Scientist: The target is a DUF2158 domain-containing protein from Aeromonas: MTIYRFCSSGDVVTLHSGGHKMTVKSVDYAEQSPDAERVNVCCVWFNEALGGQPIEYTFQRELLNLVGDESPYARSHIRFTLGQVVKLRSGGPSMTIAGFERTGDIRGYFCVWLDEHNRDPLTCVFQADCLEAVPEA

The starting minibinder is: HNEDDEILTPKEVRKFFILVHKVHQTEKRKLDAGLLSDDVIDLYFEIMEKVYEQAKGDKPFRKSHFKTLEELLELLQ

The predicted pose of the binder on its target:
Amino acid sequence: MTIYRFCSSGDVVTLHSGGHKMTVKSVDYAEQSPDAERVNVCCVWFNEALGGQPIEYTFQRELLNLVGDESPYARSHIRFTLGQVVKLRSGGPSMTIAGFERTGDIRGYFCVWLDEHNRDPLTCVFQADCLEAVPEA
Amino acid sequence: HNEDDEILTPKEVRKFFILVHKVHQTEKRKLDAGLLSDDVIDLYFEIMEKVYEQAKGDKPFRKSHFKTLEELLELLQ
């Protein structure tokens, strides 16, 4: 069993081969099977060259490299307000906070943006751990 | 070499990471619900920072450091 660094929501990762930086959305340690060695990491990222909605895919932890060594939780206390500009920690378009979800255990922020090739607004819900503020001009 | 400060096995490290993950999920839900005091929030962030610093510089996980982190996690309980 190989030891990999602790990984949690808000971390930024890449595949060992490189490529797009991805934001960790969630981690599943297969807690129902404590002897299981599999750790599943749900990742989300934007392909800025193509625009559109973010891509989501689940990888085994062993396929991923953590980018940097800072805890994402030093920033997880930051609350976002209506109209605030944010982006995924892994990069992508700047988005505007349009509200938040009240339905679940974890708060989700409604994010809105326009891409250059699409006149309709795009929207997605992200938890705060996945986001970082974009400094305002 | 200090025999009391043994290096953790991969299985022991995994058990520790599962514990950290469980505590983190609980504290994240409480934080989102506004149920945590400032002191608890500060402790939670401090523990998570220490967990991330453990892997820095290619240092092995040692039992003494692991026990220190476990004690801090118990303060959140």

All structures and binding outcomes here are predictions, with no affinity measurements behind them.

What does F17->G in the binder's first helix do?

Colleague: It is predicted to stabilize the complex, so this design becomes the current lead. F17 rests against target R5, F6 and Y29, whereas glycine only grazes F6 and Y29. The binder shifts: its P10 loses contact, but its F16 reaches target F6 and its E27 hydrogen-bonds to target H77. Removing the ring may let the helix settle better.

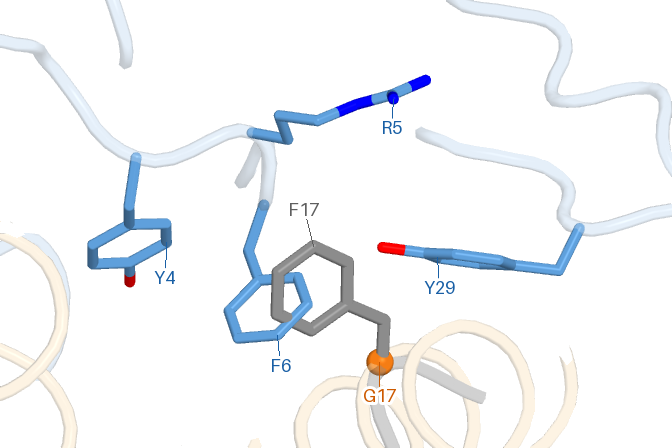
Binder F17->G near target F6 and Y29, with the old side chain gray, the new one orange and target residues blue. Here and below, any dashes link polar atoms that lie close in one sampled model; the discussion ignores those that don't recur across predictions.

Scientist: With G17 kept, what about K56->R in the second helix?

Colleague: Predicted stability is essentially unchanged, and the lead keeps lysine. Both positive side chains form a salt bridge with target D69, so they appear interchangeable, although binder R14 loses hydrogen bonds elsewhere.

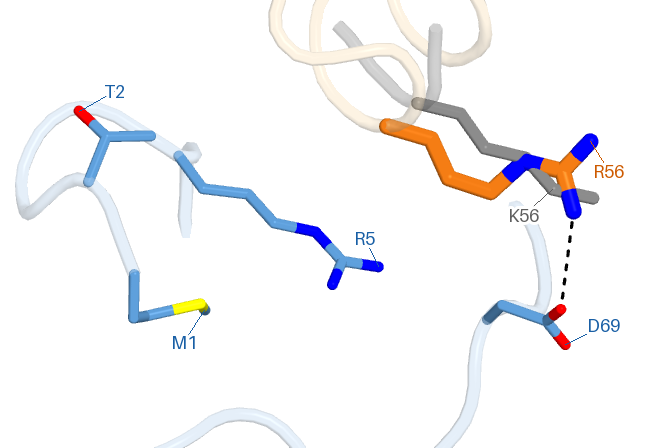
Binder K56->R beside target R5 and D69.

Scientist: And D58->E, in a binder loop?

Colleague: That is predicted to destabilize the complex sharply. Aspartate only brushes target T2, and glutamate finds no lasting partner. Binder H21 also loses its hold on target V27, but the local contacts don't explain so large an effect.

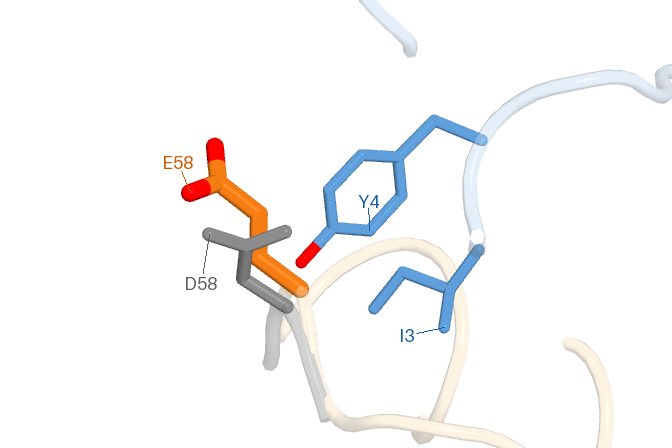
Binder D58->E near target I3 and Y4, with the old binder laid onto the new pose.

Scientist: How does E49->Y in the second helix fare?

Colleague: A large destabilization is predicted. Glutamate hydrogen-bonds to target S71, while tyrosine hardly reaches it. The binder moves, and its R14 loses bonds to the target backbone. The carboxylate may help hold the helices in position.

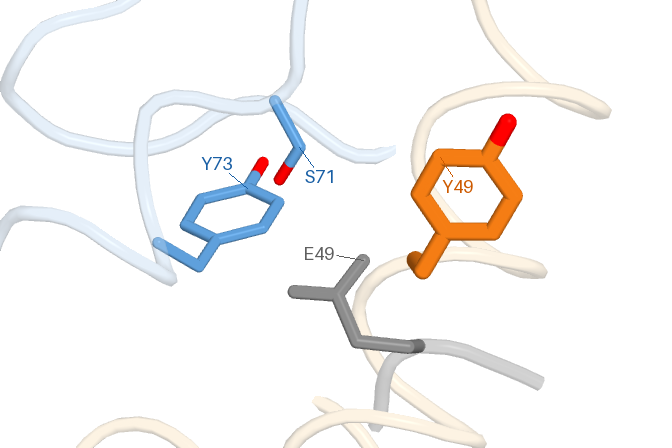
Binder E49->Y beside target S71 and Y73.

Scientist: Farther along that helix, what about A55->V?

Colleague: The replacement is predicted to destabilize the complex. Alanine sits against target Y4, yet the larger valine makes only glancing contact with target I3 and Y4. Its branched side chain may fit poorly here, and it also suits a helix less well.

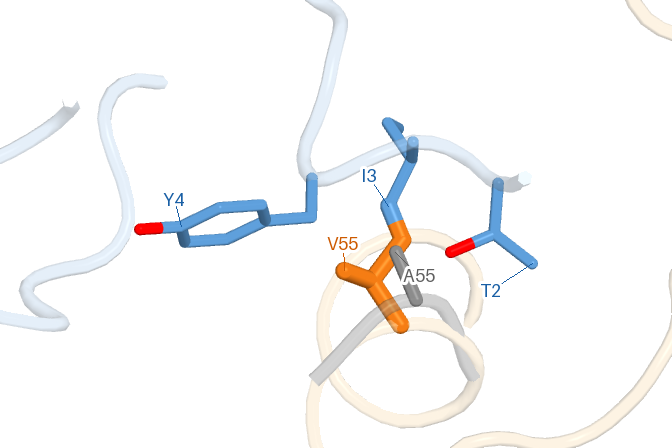
Binder A55->V near target T2, I3 and Y4.

Scientist: What happens with Y52->R, a turn earlier?

Colleague: This design is predicted to destabilize the complex. Tyrosine lies along the target loop from D69 to P72 and hydrogen-bonds to its backbone. Arginine also bonds to that backbone and adds a salt bridge with target D11, but loses the packing. The polar gains apparently cannot make up for the ring.

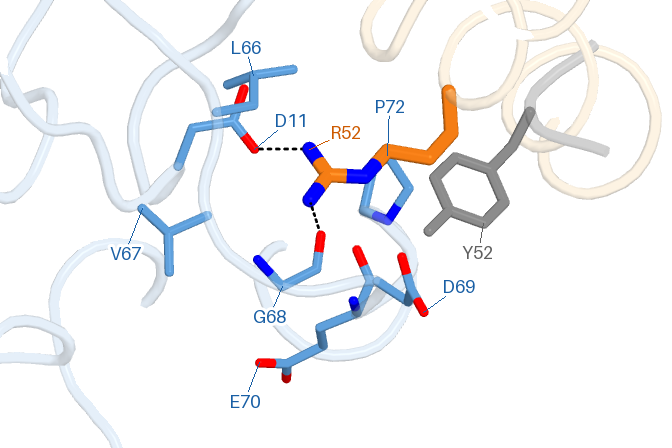
Binder Y52->R among target D11, G68, E70 and P72.

Scientist: Back at position 49, what does E49->K do?

Colleague: It is predicted to destabilize the complex severely. The charge reverses, and the hydrogen bond to target S71 gives way to a faint touch. Lysine cannot accept a hydrogen bond as glutamate does, which may be the problem.

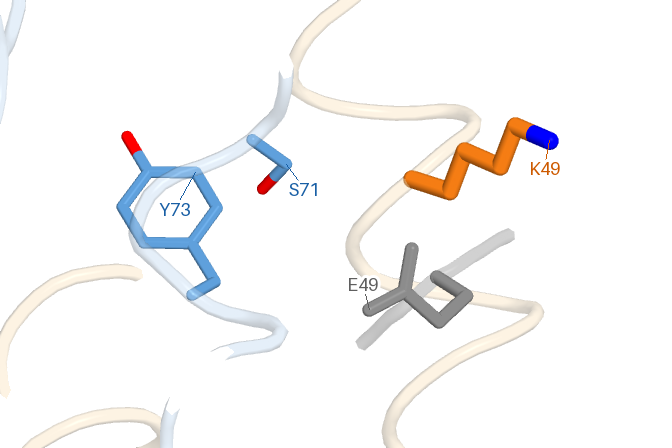
Binder E49->K near target S71 and Y73.

Scientist: And Y52->W?

Colleague: Predicted stability stays about level, so tyrosine remains. Tryptophan loses the backbone hydrogen bonds but covers the same target loop and extends to Y73. Together with the arginine result, this suggests that aromatic packing matters more here than hydrogen bonding.

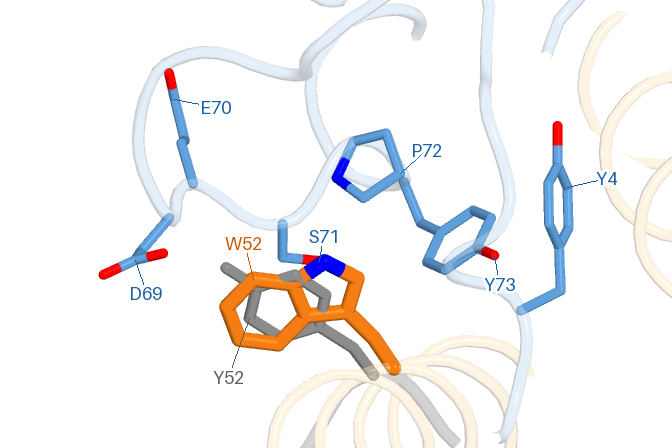
Binder W52 replacing Y52 beside target D69, E70, S71, P72 and Y73.

Scientist: What comes of F45->Y, also in the second helix?

Colleague: Strong destabilization of the complex is predicted. Phenylalanine nestles against target Y73, A74 and H77, and tyrosine retains only A74. The added hydroxyl may lack room or a polar partner, displacing the ring.

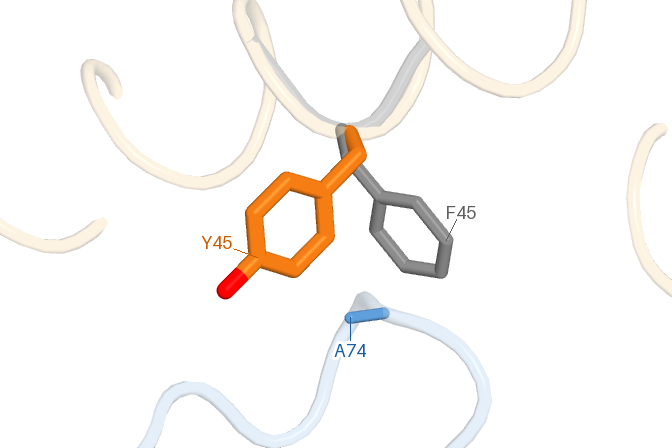
Binder F45->Y near target A74, with the old binder laid onto the new pose.

Scientist: In the first helix, what about V13->P?

Colleague: It is predicted to destabilize the complex greatly. Valine has just a light contact with target F6, but with proline the binder cannot be placed reliably, so its contacts are unknown. Proline lacks the backbone NH used in helical hydrogen bonds and may distort the helix.

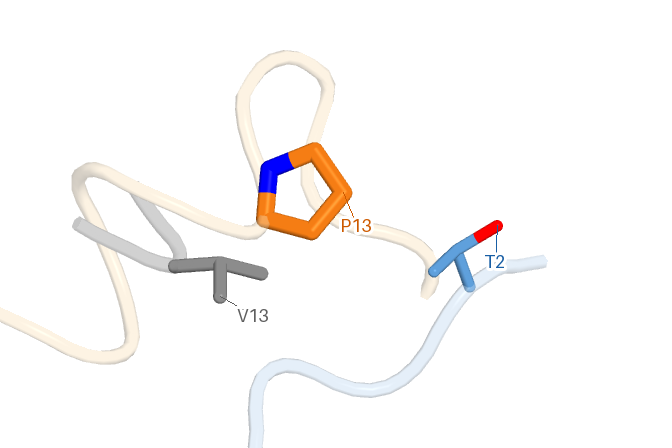
Binder V13->P, shown with target T2.

Scientist: How about Y44->Q in the second helix?

Colleague: Here the prediction is a heavily destabilized complex. Tyrosine leans on target Y73, while the glutamine design has no trustworthy bound arrangement. A flexible amide probably cannot replace the ring's broad surface, whether against the target or within the binder.

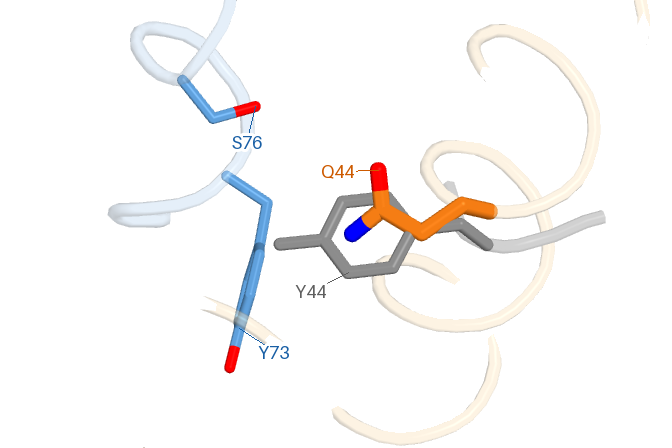
Binder Y44->Q, shown with target Y73 and S76.

Scientist: What does R14->F in the first helix do?

Colleague: This replacement is predicted to stabilize the complex, and it joins G17 in the current lead. Arginine hydrogen-bonds to the backbone of target Y29, A36 and R38. Phenylalanine gives up those bonds and lies against target Y29, E37, R38 and V39. Covering their nonpolar portions seems worth more than bonds that compete with water.

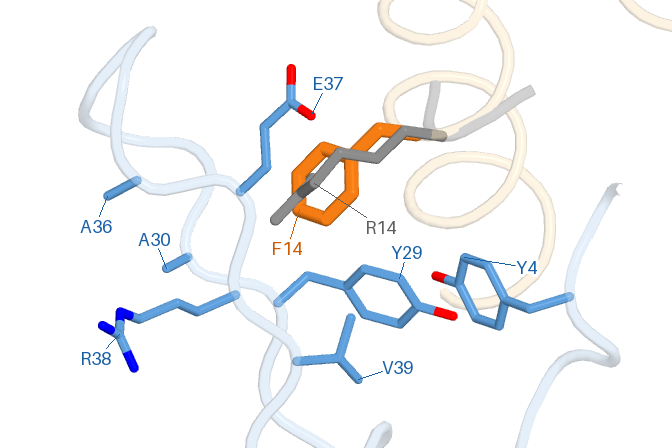
Binder R14->F among target Y29, E37, R38 and V39.

Scientist: On that background, what about I18->K, one turn along?

Colleague: The design is predicted to stabilize the complex further and becomes the current lead. Isoleucine touches target Y29 and E31, while lysine keeps only Y29. Meanwhile binder K15 gains a salt bridge with target E31, and binder V13 meets target Y4. Positive charge near E31 may help, though the new bridge belongs to the neighboring lysine.

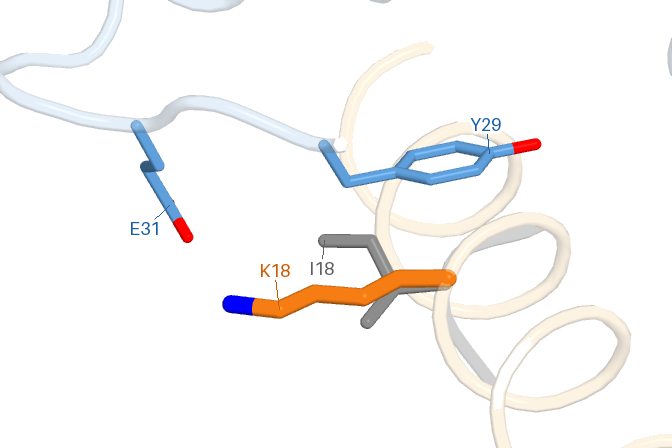
Binder I18->K beside target Y29 and E31.

Scientist: How does E49->M fare in this lead?

Colleague: It is predicted to destabilize the complex substantially. Methionine touches target S71 without the hydrogen bond, and binder K15 loses its bridge to target E31. Tyrosine, lysine and methionine all forfeit the S71 bond, which points to a need for glutamate's polar tip.

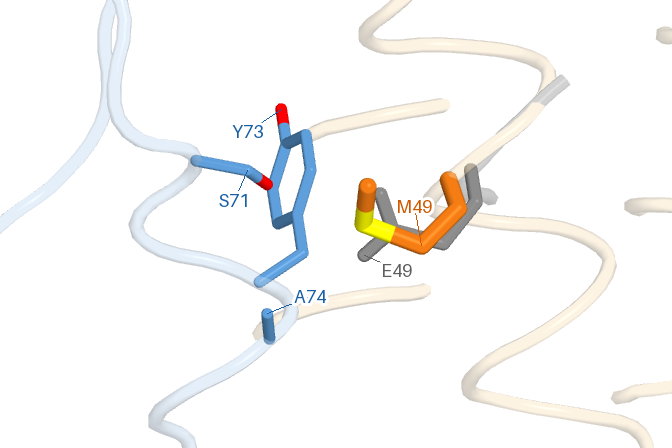
Binder E49->M near target S71, Y73 and A74.

Scientist: And A55->G?

Colleague: No real change in stability is predicted, and alanine stays. Its contact with target Y4 and R5 dwindles with glycine, while binder V20 picks up target Y73. Given the valine result, staying small seems more important here than the methyl group's contacts.

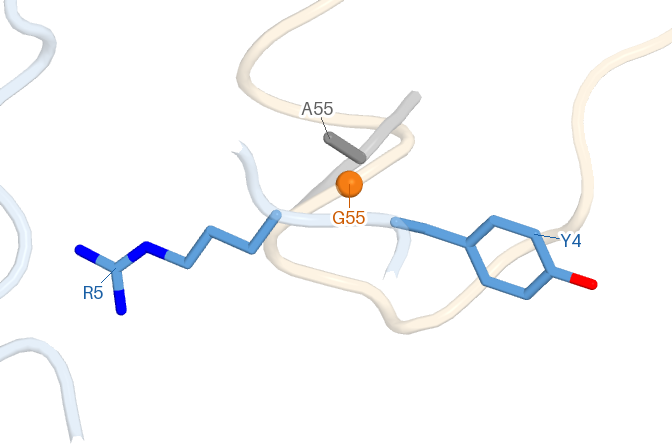
Binder A55->G beside target Y4 and R5.

Scientist: What about L31->F, late in the first helix?

Colleague: The complex is predicted to be about as stable as before, so leucine is retained. Both residues touch target H77, and phenylalanine also reaches target R79. Binder A55 and K56 lose some packing, which may offset that gain.

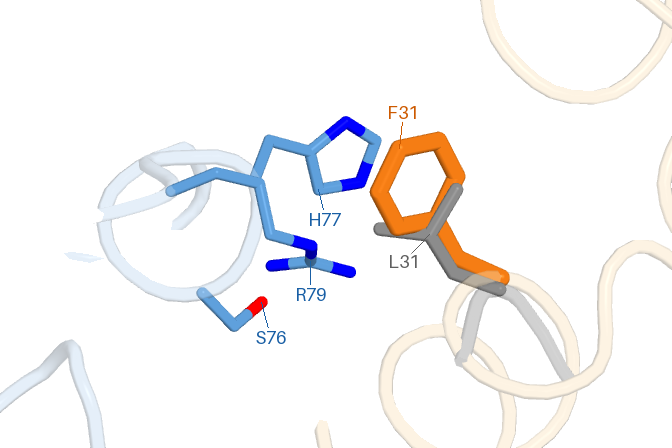
Binder L31->F near target S76, H77 and R79.

Scientist: What does G17->I do?

Colleague: It is predicted to destabilize the complex drastically. In the current lead, glycine's backbone hydrogen-bonds to target Y29; with isoleucine, no dependable placement emerges. Since glycine also outperforms phenylalanine, a bulky side chain probably obstructs the helix's close approach.

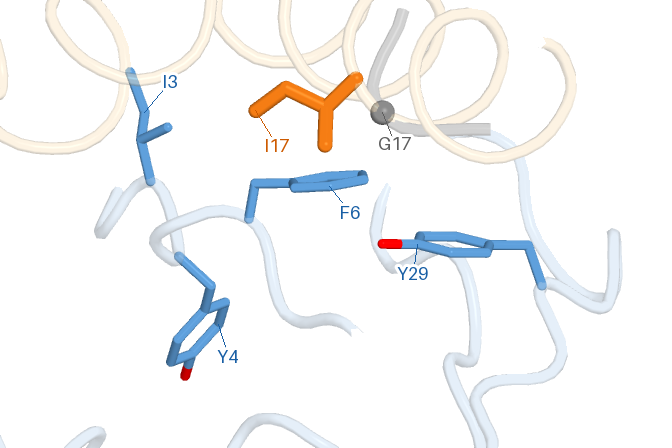
Binder G17->I, shown with target Y4, F6 and Y29.

Scientist: Which design comes out best overall?

Colleague: The one carrying F17->G, R14->F and I18->K, which is predicted to form a far more stable complex than the start, with a confidently modelled interface. Its sequence is: HNEDDEILTPKEVFKFGKLVHKVHQTEKRKLDAGLLSDDVIDLYFEIMEKVYEQAKGDKPFRKSHFKTLEELLELLQ

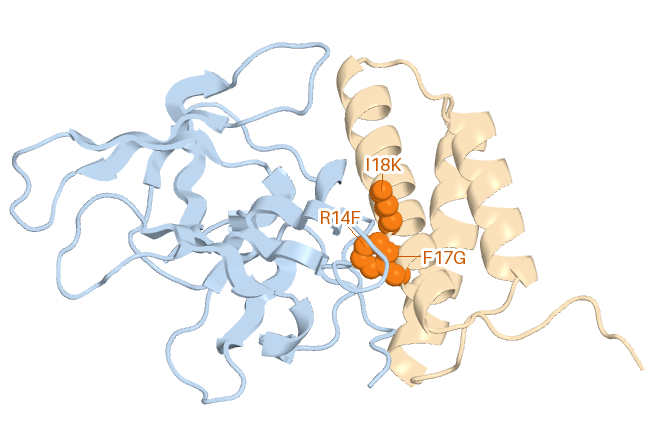
The whole final complex, with the target pale blue, the binder pale orange and side chains that differ from the start as orange spheres.

Scientist: So what does this target want from a binder?

Colleague: On the first helix, the predictions favor an aromatic ring at 14 against target Y29 and V39, glycine at 17 for a close approach, and lysine at 18 beside target Y29. Binder V13, F16 and V20 cover target F6, while binder H21, K28 and D32 bond to target V27, D129 and R79, respectively; of these binder positions, only 13 is tested.

On the second helix, they favor Y44 and F45 against target Y73, glutamate at 49 for target S71, and tyrosine or tryptophan at 52 along the target's D69 to P72 loop. Position 55 suits a small residue, and either lysine or arginine at 56 pairs with target D69.

They disfavor bulk at 17, valine at 55, proline at 13, a hydroxyl on the ring at 45, glutamine or arginine replacing the rings at 44 and 52, respectively, and loss of the carboxylate at 49. They also favor keeping D58, for reasons the contacts leave unclear.